Reshaping a minibinder's interface with ribose-5-phosphate isomerase B

The target is ribose-5-phosphate isomerase B: MRVHVGSDHAGLELKDHLLAWLADHGFEGVDHGPFAYDALDDYPVFCLRAAEAVATERAEGRDSLGVVVGGSGNGEQIAANKVRGVRCALAWSEETARLARQHNDATVVSVGGRLHPLEDMTRFVEVFLAEPFSGDERHVRRIEQLATYETGGGLPPLPASARPPAEQG

The starting design is a helical minibinder of 84 residues: NREREFLIEELEEFLKYLEENKDMMTPDEAYYRFNRFLMRVAPYLPEEEEEELDRILYASFYEGGYDIELFLEAFKRFVERLAR

The predicted pose of the binder on its target:
């Protein structure tokens, strides 16, 4: 499996550690930068590249995943989610990493590189990469609603339980 | 002002904490604790000072072989400069 990795200066150590870890564990890691320390670098430069690579390869039928890393992981998650077709989840535990795959079929995981010990963050990524999507119909349906909205198909209709009597969707 | 005084107190207290506990931490623990501290104080730091702390962290740990004494020397000078 190919794994695309991007960060900013705050995530640089985890990114480099993960690339080595990926090679040691039979993954093909792809480094989207940064390639040298720069306290002034901007996370969208690198994280959008990683996320685009995932989206492109998955659209071609490849089994690619991605990892983006920053200080908190918030900006990187936001950036990755701007790429059409990408679902980027923030992981701050083994459980959130597992559910990102199992329930949400997330294709990119964001990790807050300043918020956890290096070993814990590596474990969140390990769990994310190993967990399959459940394929449960309810999760597929919700993912399709997001995809429809993203491609210009508009809002999903309100369910009957939430519809006021006079509203027409 | 009061925000600056609070920031200086936080920096001085964290420096004291690290100096008092350095022999009881691995370099990885020190790195993690400083990263958490940086996240906590970053909203109160001018951008150029946040950049400088990040450079100290990079130079002392990632590039510098996780040398807590090198970090403490640099961090102490940073705190003293800001407290002037």
């Amino acid at each position: 499996m190919r794994v695309h990795v991007g960060s900013d200066h705050a995530g640089l150590e985890l990114k480099d550690h993960l690339l080595a870890w990926l090679a040691d564990h039979g993954f093909e890691g792809v480094d989207h930068g940064p390639f040298a320390y720069d306290a002034l670098d901007d996370y969208p430069v690198f994280c959008l590249r990683a996320a685009e690579a995932v989206a492109t390869e998955r659209a071609e039928g490849r089994d690619s995943l991605g990892v983006v890393v920053g200080g908190s992981g918030n900006g990187e998650q936001i950036a990755a989610n701007k790429v059409r077709g990408v679902r980027c989840a923030l992981a701050w535990s083994e459980e959130t990493a597992r559910l990102a795959r199992q329930h949400n079929d997330a294709t990119v995981v964001s990790v807050g590189g300043r918020l956890h010990p290096l070993e814990d963050m590596t474990r969140f990524v390990e769990v994310f990469l190993a967990e399959p999507f459940s394929g449960d119909e309810r999760h597929v349906r919700r993912i399709e609603q997001l995809a429809t909205y993203e491609t210009g198909g508009g809002l999903p209709p309100l369910p009957a339980s939430a519809r006021p009597p006079a509203e027409q969707g | 002002n009061r925000e600056r005084e609070f920031l200086i107190e936080e920096l001085e207290e964290f420096l004291k904490y690290l100096e008092e506990n350095k022999d009881m931490m691995t370099p990885d623990e020190a790195y993690y604790r400083f990263n958490r501290f940086l996240m906590r104080v970053a909203p109160y730091l001018p951008e150029e000072e946040e950049e400088e702390l990040d450079r100290i962290l990079y130079a002392s740990f990632y590039e510098g072989g996780y040398d807590i004494e090198l970090f403490l020397e640099a961090f102490k000078r940073f705190v003293e400069r800001l407290a002037r």

The site on the target combines helical residues (H9, L12, E13, D16) with loop residues (Y37, A39, L40, G71, S72 and R114 through P117). The binder's second helix lies mainly against the R114–P117 loop, while its third helix runs past the target's L40 and Y37 toward L12, E13 and D16. All structures here are computed, and every effect on binding is judged from those models rather than measured. Each candidate is built on, and compared with, the best design so far, called the template. Changes always refer to the binder.

1. D54K is predicted to impair binding. In the template, the binder's D54, on the third helix, forms a salt bridge with the target's R114 and hydrogen-bonds to the target's Y37. With lysine there, the model cannot place the binder reliably. A positive side chain facing an arginine probably turns attraction into repulsion. The starting design remains the template.

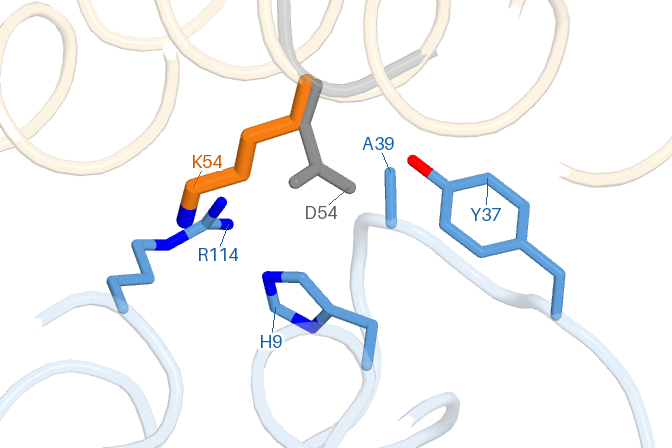
D54K, laid onto the template's pose near target H9, Y37, A39 and R114, with the old side chain in gray, the new one in orange and target residues in blue. Each close-up shows one of several predicted models, with close polar atoms joined by dashes; the text counts only contacts that most of the models share.

2. Y32L/R55T/E63K is predicted to boost binding greatly. On the binder's second helix, L32 rests against the target's L115, H116 and P117 just as the tyrosine did, so a smaller aliphatic group can cover this largely nonpolar patch. On the third helix, R55 leaned on the target's A39, whereas T55 hydrogen-bonds through its backbone to the target's Y37. Binder position 63 makes no lasting contact in either form. Elsewhere, binder Y62 gains packing against target D16, and binder Y31 loses packing against target E13. No single change can take the credit, and all three enter the new template.

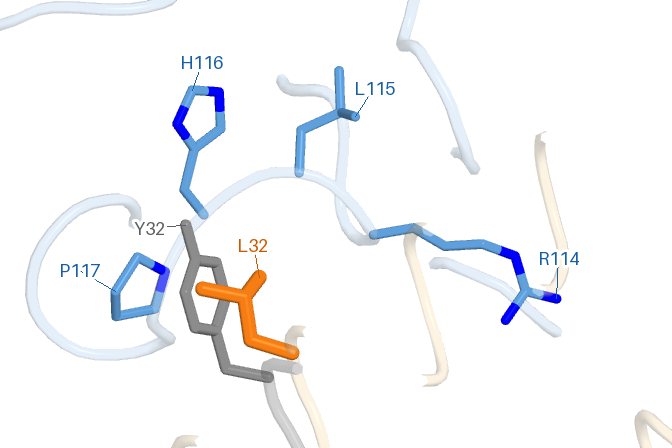
Y32L beside target R114, L115, H116 and P117.

3. E51A is expected to help. Binder position 51, on the third helix, touches the target's L40 before and after the change, so the contacts alone do not explain the gain. Plausibly a small, helix-favoring methyl group is a better neighbor for leucine than a carboxylate that prefers water. A51 is carried forward.

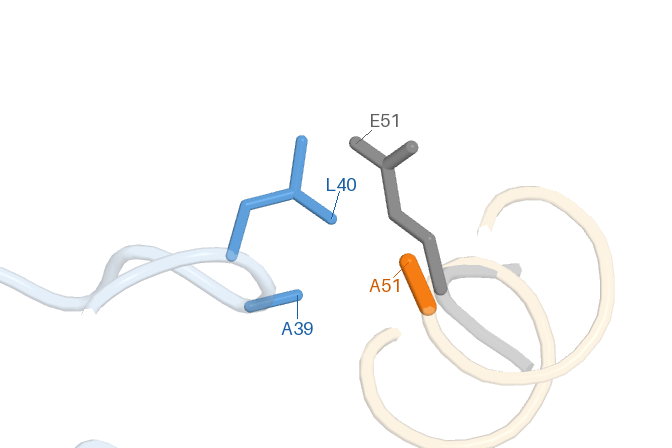
E51A next to target A39 and L40.

4. N35G/M39L/D54S is predicted to be very harmful. In the template, all three binder positions meet the target's R114: N35 by a hydrogen bond and packing, D54 by its salt bridge, and M39 as part of a patch that also includes target G71, S72 and L115. The candidate has no dependable docked structure. Stripping polar partners from the arginine is a likely cause, though the changes cannot be separated here. None is kept.

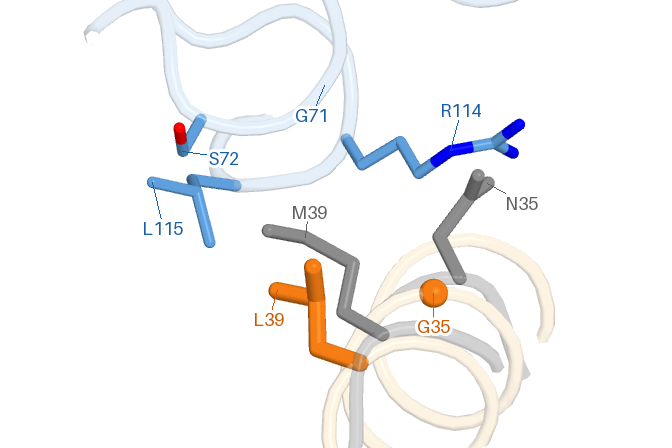
M39L and N35G, laid onto the template's pose, with target G71, S72, R114 and L115.

5. L38M/M39L is predicted to improve binding. On the binder's second helix, L38 only grazes the target's R114, while the longer, more flexible M38 settles against it. Binder L39 keeps the old methionine's contacts with target G71, R114 and L115 but no longer reaches S72. The pair may fit more closely around the arginine, whose long side chain offers surface for packing as well as charge. Both changes join the template.

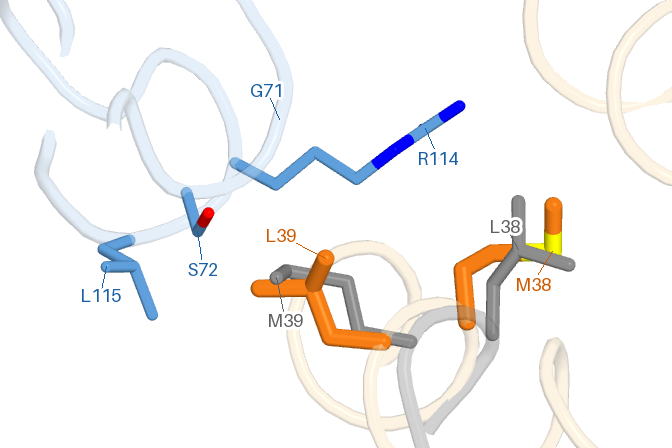
M39L and L38M with target G71, S72, R114 and L115.

6. R33H/L57E is expected to hurt badly. Binder position 33 stays out of steady contact with the target. On the third helix, L57 hardly meets the target's R114, whereas E57 forms a salt bridge with it, and binder D54 picks up a hydrogen bond and packing with target H9. Against these gains, binder Y31 loses both its hydrogen bond and its packing with target E13, and binder R36 stops packing against target L115. The pattern suggests a shifted fit along the second helix. The template stands.

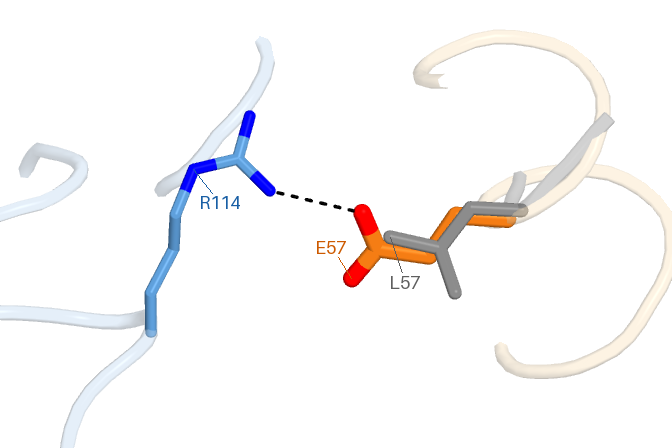
L57E and target R114.

7. N35G/D54S is predicted to diminish binding sharply. These changes remove the binder amide and carboxylate that hold the target's R114, and again the model finds no trustworthy arrangement of the complex. Glycine may also loosen the binder's second helix. Since the template already has L39, this pair is enough to cause the predicted damage without any further change. It is set aside.

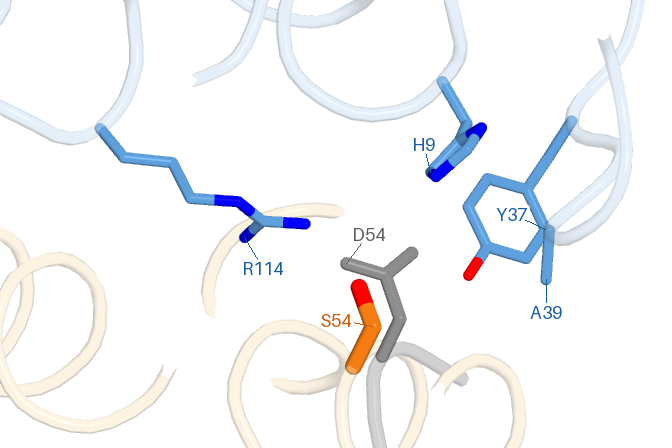
D54S, laid onto the template's pose, among target H9, Y37, A39 and R114.

8. D54S/L57E is predicted to impair binding severely. In effect, the binder's negative charge moves one turn along the third helix: E57 takes over the salt bridge with the target's R114, while S54 hydrogen-bonds to that arginine and keeps its backbone bond to the target's Y37. The side-chain bond from binder position 54 to Y37 disappears, as does the backbone bond from binder T55. Packing of binder Y31 and R36 against target E13 and L115, respectively, is also lost. The two positions are evidently not interchangeable, and the template is retained.

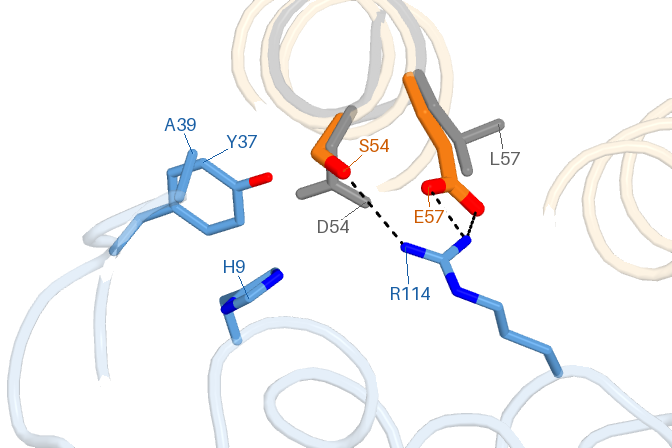
D54S and L57E near target H9, Y37, A39 and R114.

9. D54S alone is expected to hurt. The binder's serine preserves hydrogen bonding to the target's Y37, but offers the target's R114 only a neutral hydrogen bond in place of a salt bridge. Farther away, binder Y62 loses its packing with target L12, and binder Y66 its packing with target E13. The charge therefore seems to matter, so D54 stays. The milder penalty here also implies that N35G added to the damage in candidate 7.

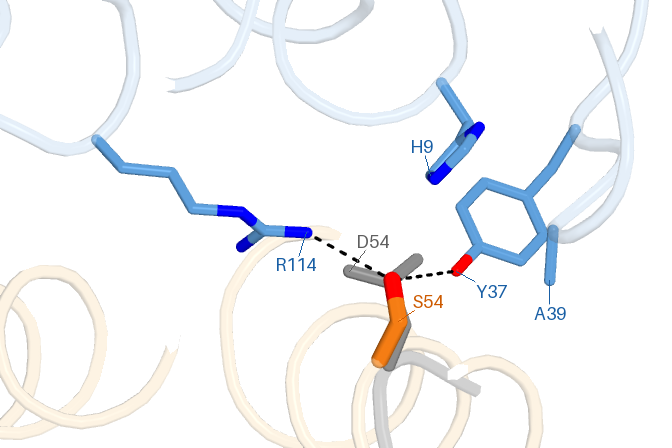
D54S with target H9, Y37, A39 and R114.

10. For R4L/K16A/L57E, the prediction is that binding is greatly diminished. Binder positions 4 and 16 lie on the first helix and have no persistent target contacts before or after. Binder E57 again pairs with the target's R114, and binder D54 gains contacts with target H9 while giving up its side-chain hydrogen bond to target Y37. Once more, binder Y31 and R36 lose their packing against target E13 and L115. Suspicion falls on the recurring L57E, and nothing is carried forward.

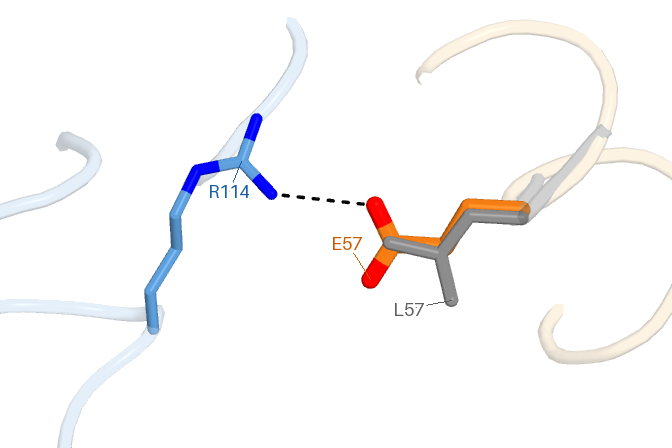
L57E shown with target R114.

11. Y31K/D54S is predicted to be harmful. On the binder's second helix, K31 makes a salt bridge with the target's E13, replacing the tyrosine's hydrogen bond and packing. Binder S54 again trades the salt bridge with target R114 for a hydrogen bond. Binder Y66 loses its hold on target E13 entirely, and binder Y62 no longer packs against target D16. Because D54S is unfavorable by itself, the lysine's own effect is unclear, but it does not rescue the serine. The template is unchanged.

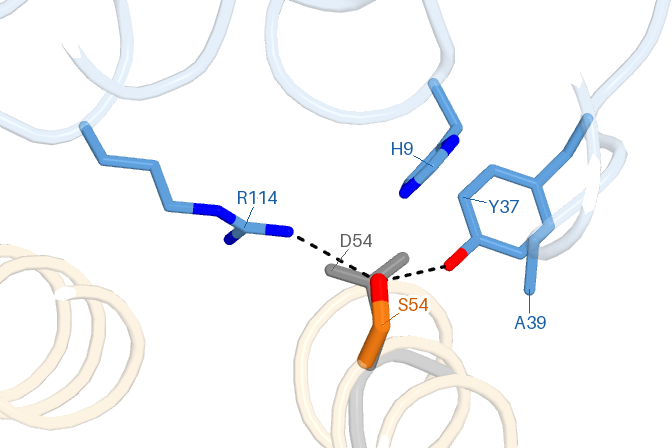
D54S beside target H9, Y37, A39 and R114.

12. N35Q is predicted to diminish binding. Glutamine carries the same amide as the binder's N35 on a chain one carbon longer. It still lies against the target's R114 but no longer hydrogen-bonds to it. Binder M38 also loses its packing with that arginine, and binder Y66 its packing with target E13. Asparagine appears to have the length needed to position the amide without crowding its neighbor, and it is kept.

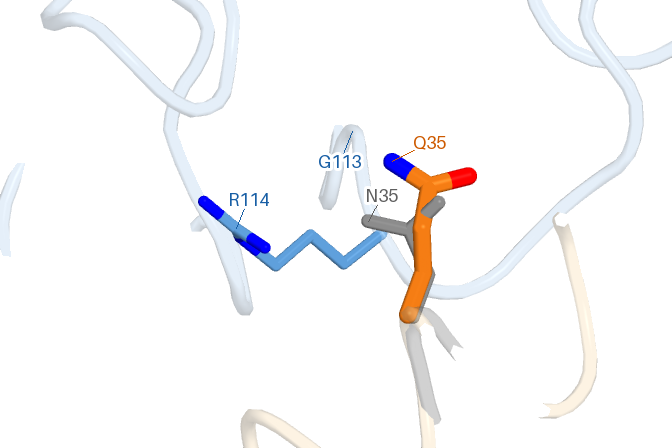
N35Q near target G113 and R114.

13. L57E on its own is expected to hurt a great deal. The salt bridge from binder E57 to the target's R114 forms again, and binder D54 touches target H9. Packing is lost between binder Y31 and target E13, binder R36 and target L115, and binder L39 and target G71. This change alone could thus account for the large penalties in candidates 6, 8 and 10. The leucine may support the packing between the binder's helices, or the glutamate may pull R114 into a less useful position. Either way, a new salt bridge can come at the expense of the surrounding fit, and L57 stays.

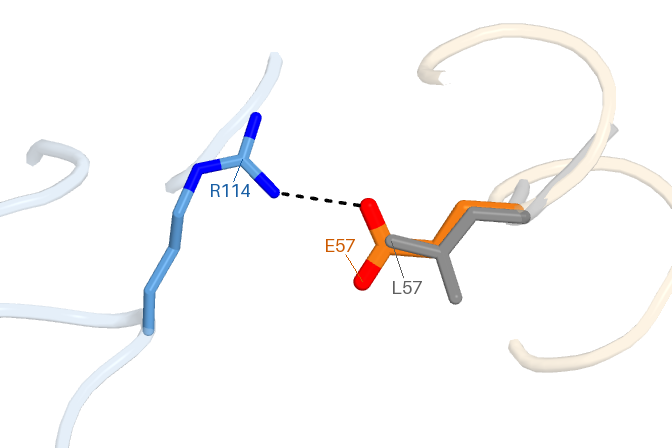
L57E next to target R114.

14. R36L/Y58F/Y62W is predicted to impair binding substantially. Binder L36 still touches the target's L115 but cannot make the arginine's hydrogen bond to its backbone. Binder F58 lies against the target's Y37 as the tyrosine did. Binder W62 remains against target E13 and D16, but loses the contact with L12 and the hydrogen bond to D16. Nearby, binder Y66 comes away from target E13. Lost hydrogen bonds and a bulkier ring are plausible causes, although the blame cannot be divided. All three changes are dropped.

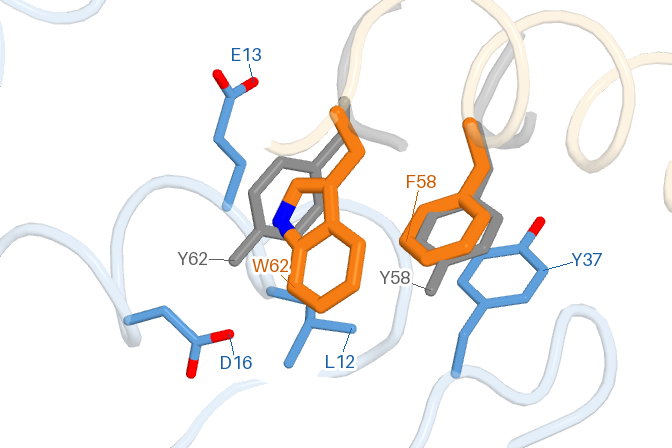
Y62W and Y58F with target L12, E13, D16 and Y37.

15. R36Q/D54V/Y66F is predicted to be highly harmful. In the template, binder R36 hydrogen-bonds to the backbone of target L115, binder D54 engages target R114 and Y37, and binder Y66, in a loop, hydrogen-bonds to target E13. The candidate shortens the first side chain and removes the polar groups of the other two, and its placement on the target becomes too uncertain to interpret. Losing the aspartate probably contributes, but no change is isolated. The template holds.

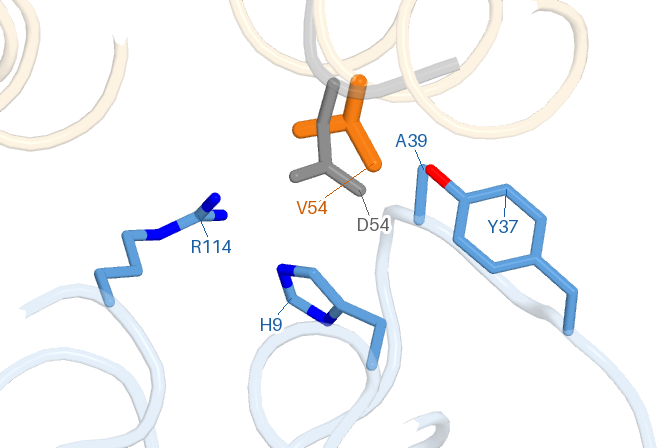
D54V, laid onto the template's pose, near target H9, Y37, A39 and R114.

16. A74K is predicted to be harmless, leaving binding about the same. Binder position 74 sits on the fourth helix, and neither alanine nor lysine makes sustained contact with the target, which probably explains the indifference. With no clear gain, the change is not adopted.

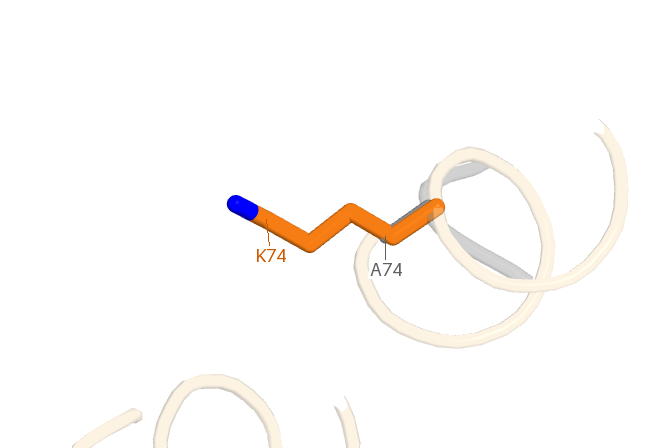
A74K, with no target residue close enough to be drawn.

The best design overall is candidate 5, which carries Y32L/L38M/M39L/E51A/R55T/E63K. Its interface is modelled with confidence, and it is predicted to bind far better than the starting design.

Its sequence is: NREREFLIEELEEFLKYLEENKDMMTPDEAYLRFNRFMLRVAPYLPEEEEAELDTILYASFYKGGYDIELFLEAFKRFVERLAR

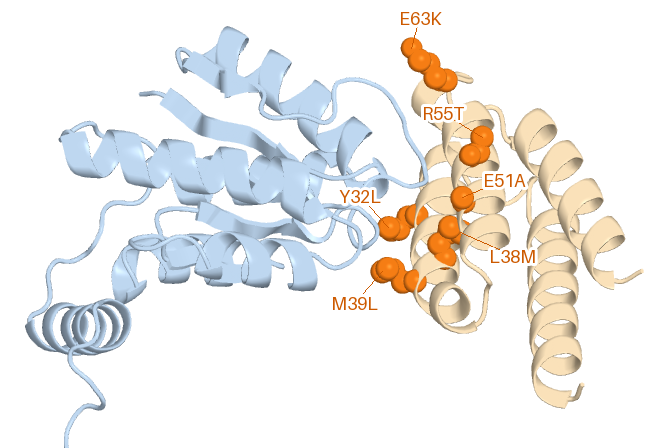
The whole final complex, with the target in pale blue, the binder in pale orange and the side chains that differ from the start as orange spheres.

The predictions favor a binder organized around the target's R114. They call for aspartate at binder position 54, pairing with that arginine and hydrogen-bonding to target Y37, and for the short amide of asparagine at position 35. Nonpolar side chains complete this region: binder M38 and L39, favored as a pair, lie against R114, and binder L32 covers target L115 through P117. Binder R36 adds a hydrogen bond to the backbone of target L115.

Along the binder's third helix, the models prefer a small, neutral alanine at position 51, which meets the target's L40 alongside binder E47, while binder T55 and Y58 engage the target's Y37. At the target's acidic E13 and D16, the binder's Y31, Y62 and Y66 supply both rings for packing and hydroxyls for hydrogen bonding. These tyrosines and R36 were altered only in combinations, so the case for each is less direct.

The predictions argue against removing or reversing the charge at binder position 54, lengthening or deleting the side chain at 35, and putting glutamate in place of leucine at 57. They favor preserving the close fit around the target's R114 over adding a salt bridge that disturbs it.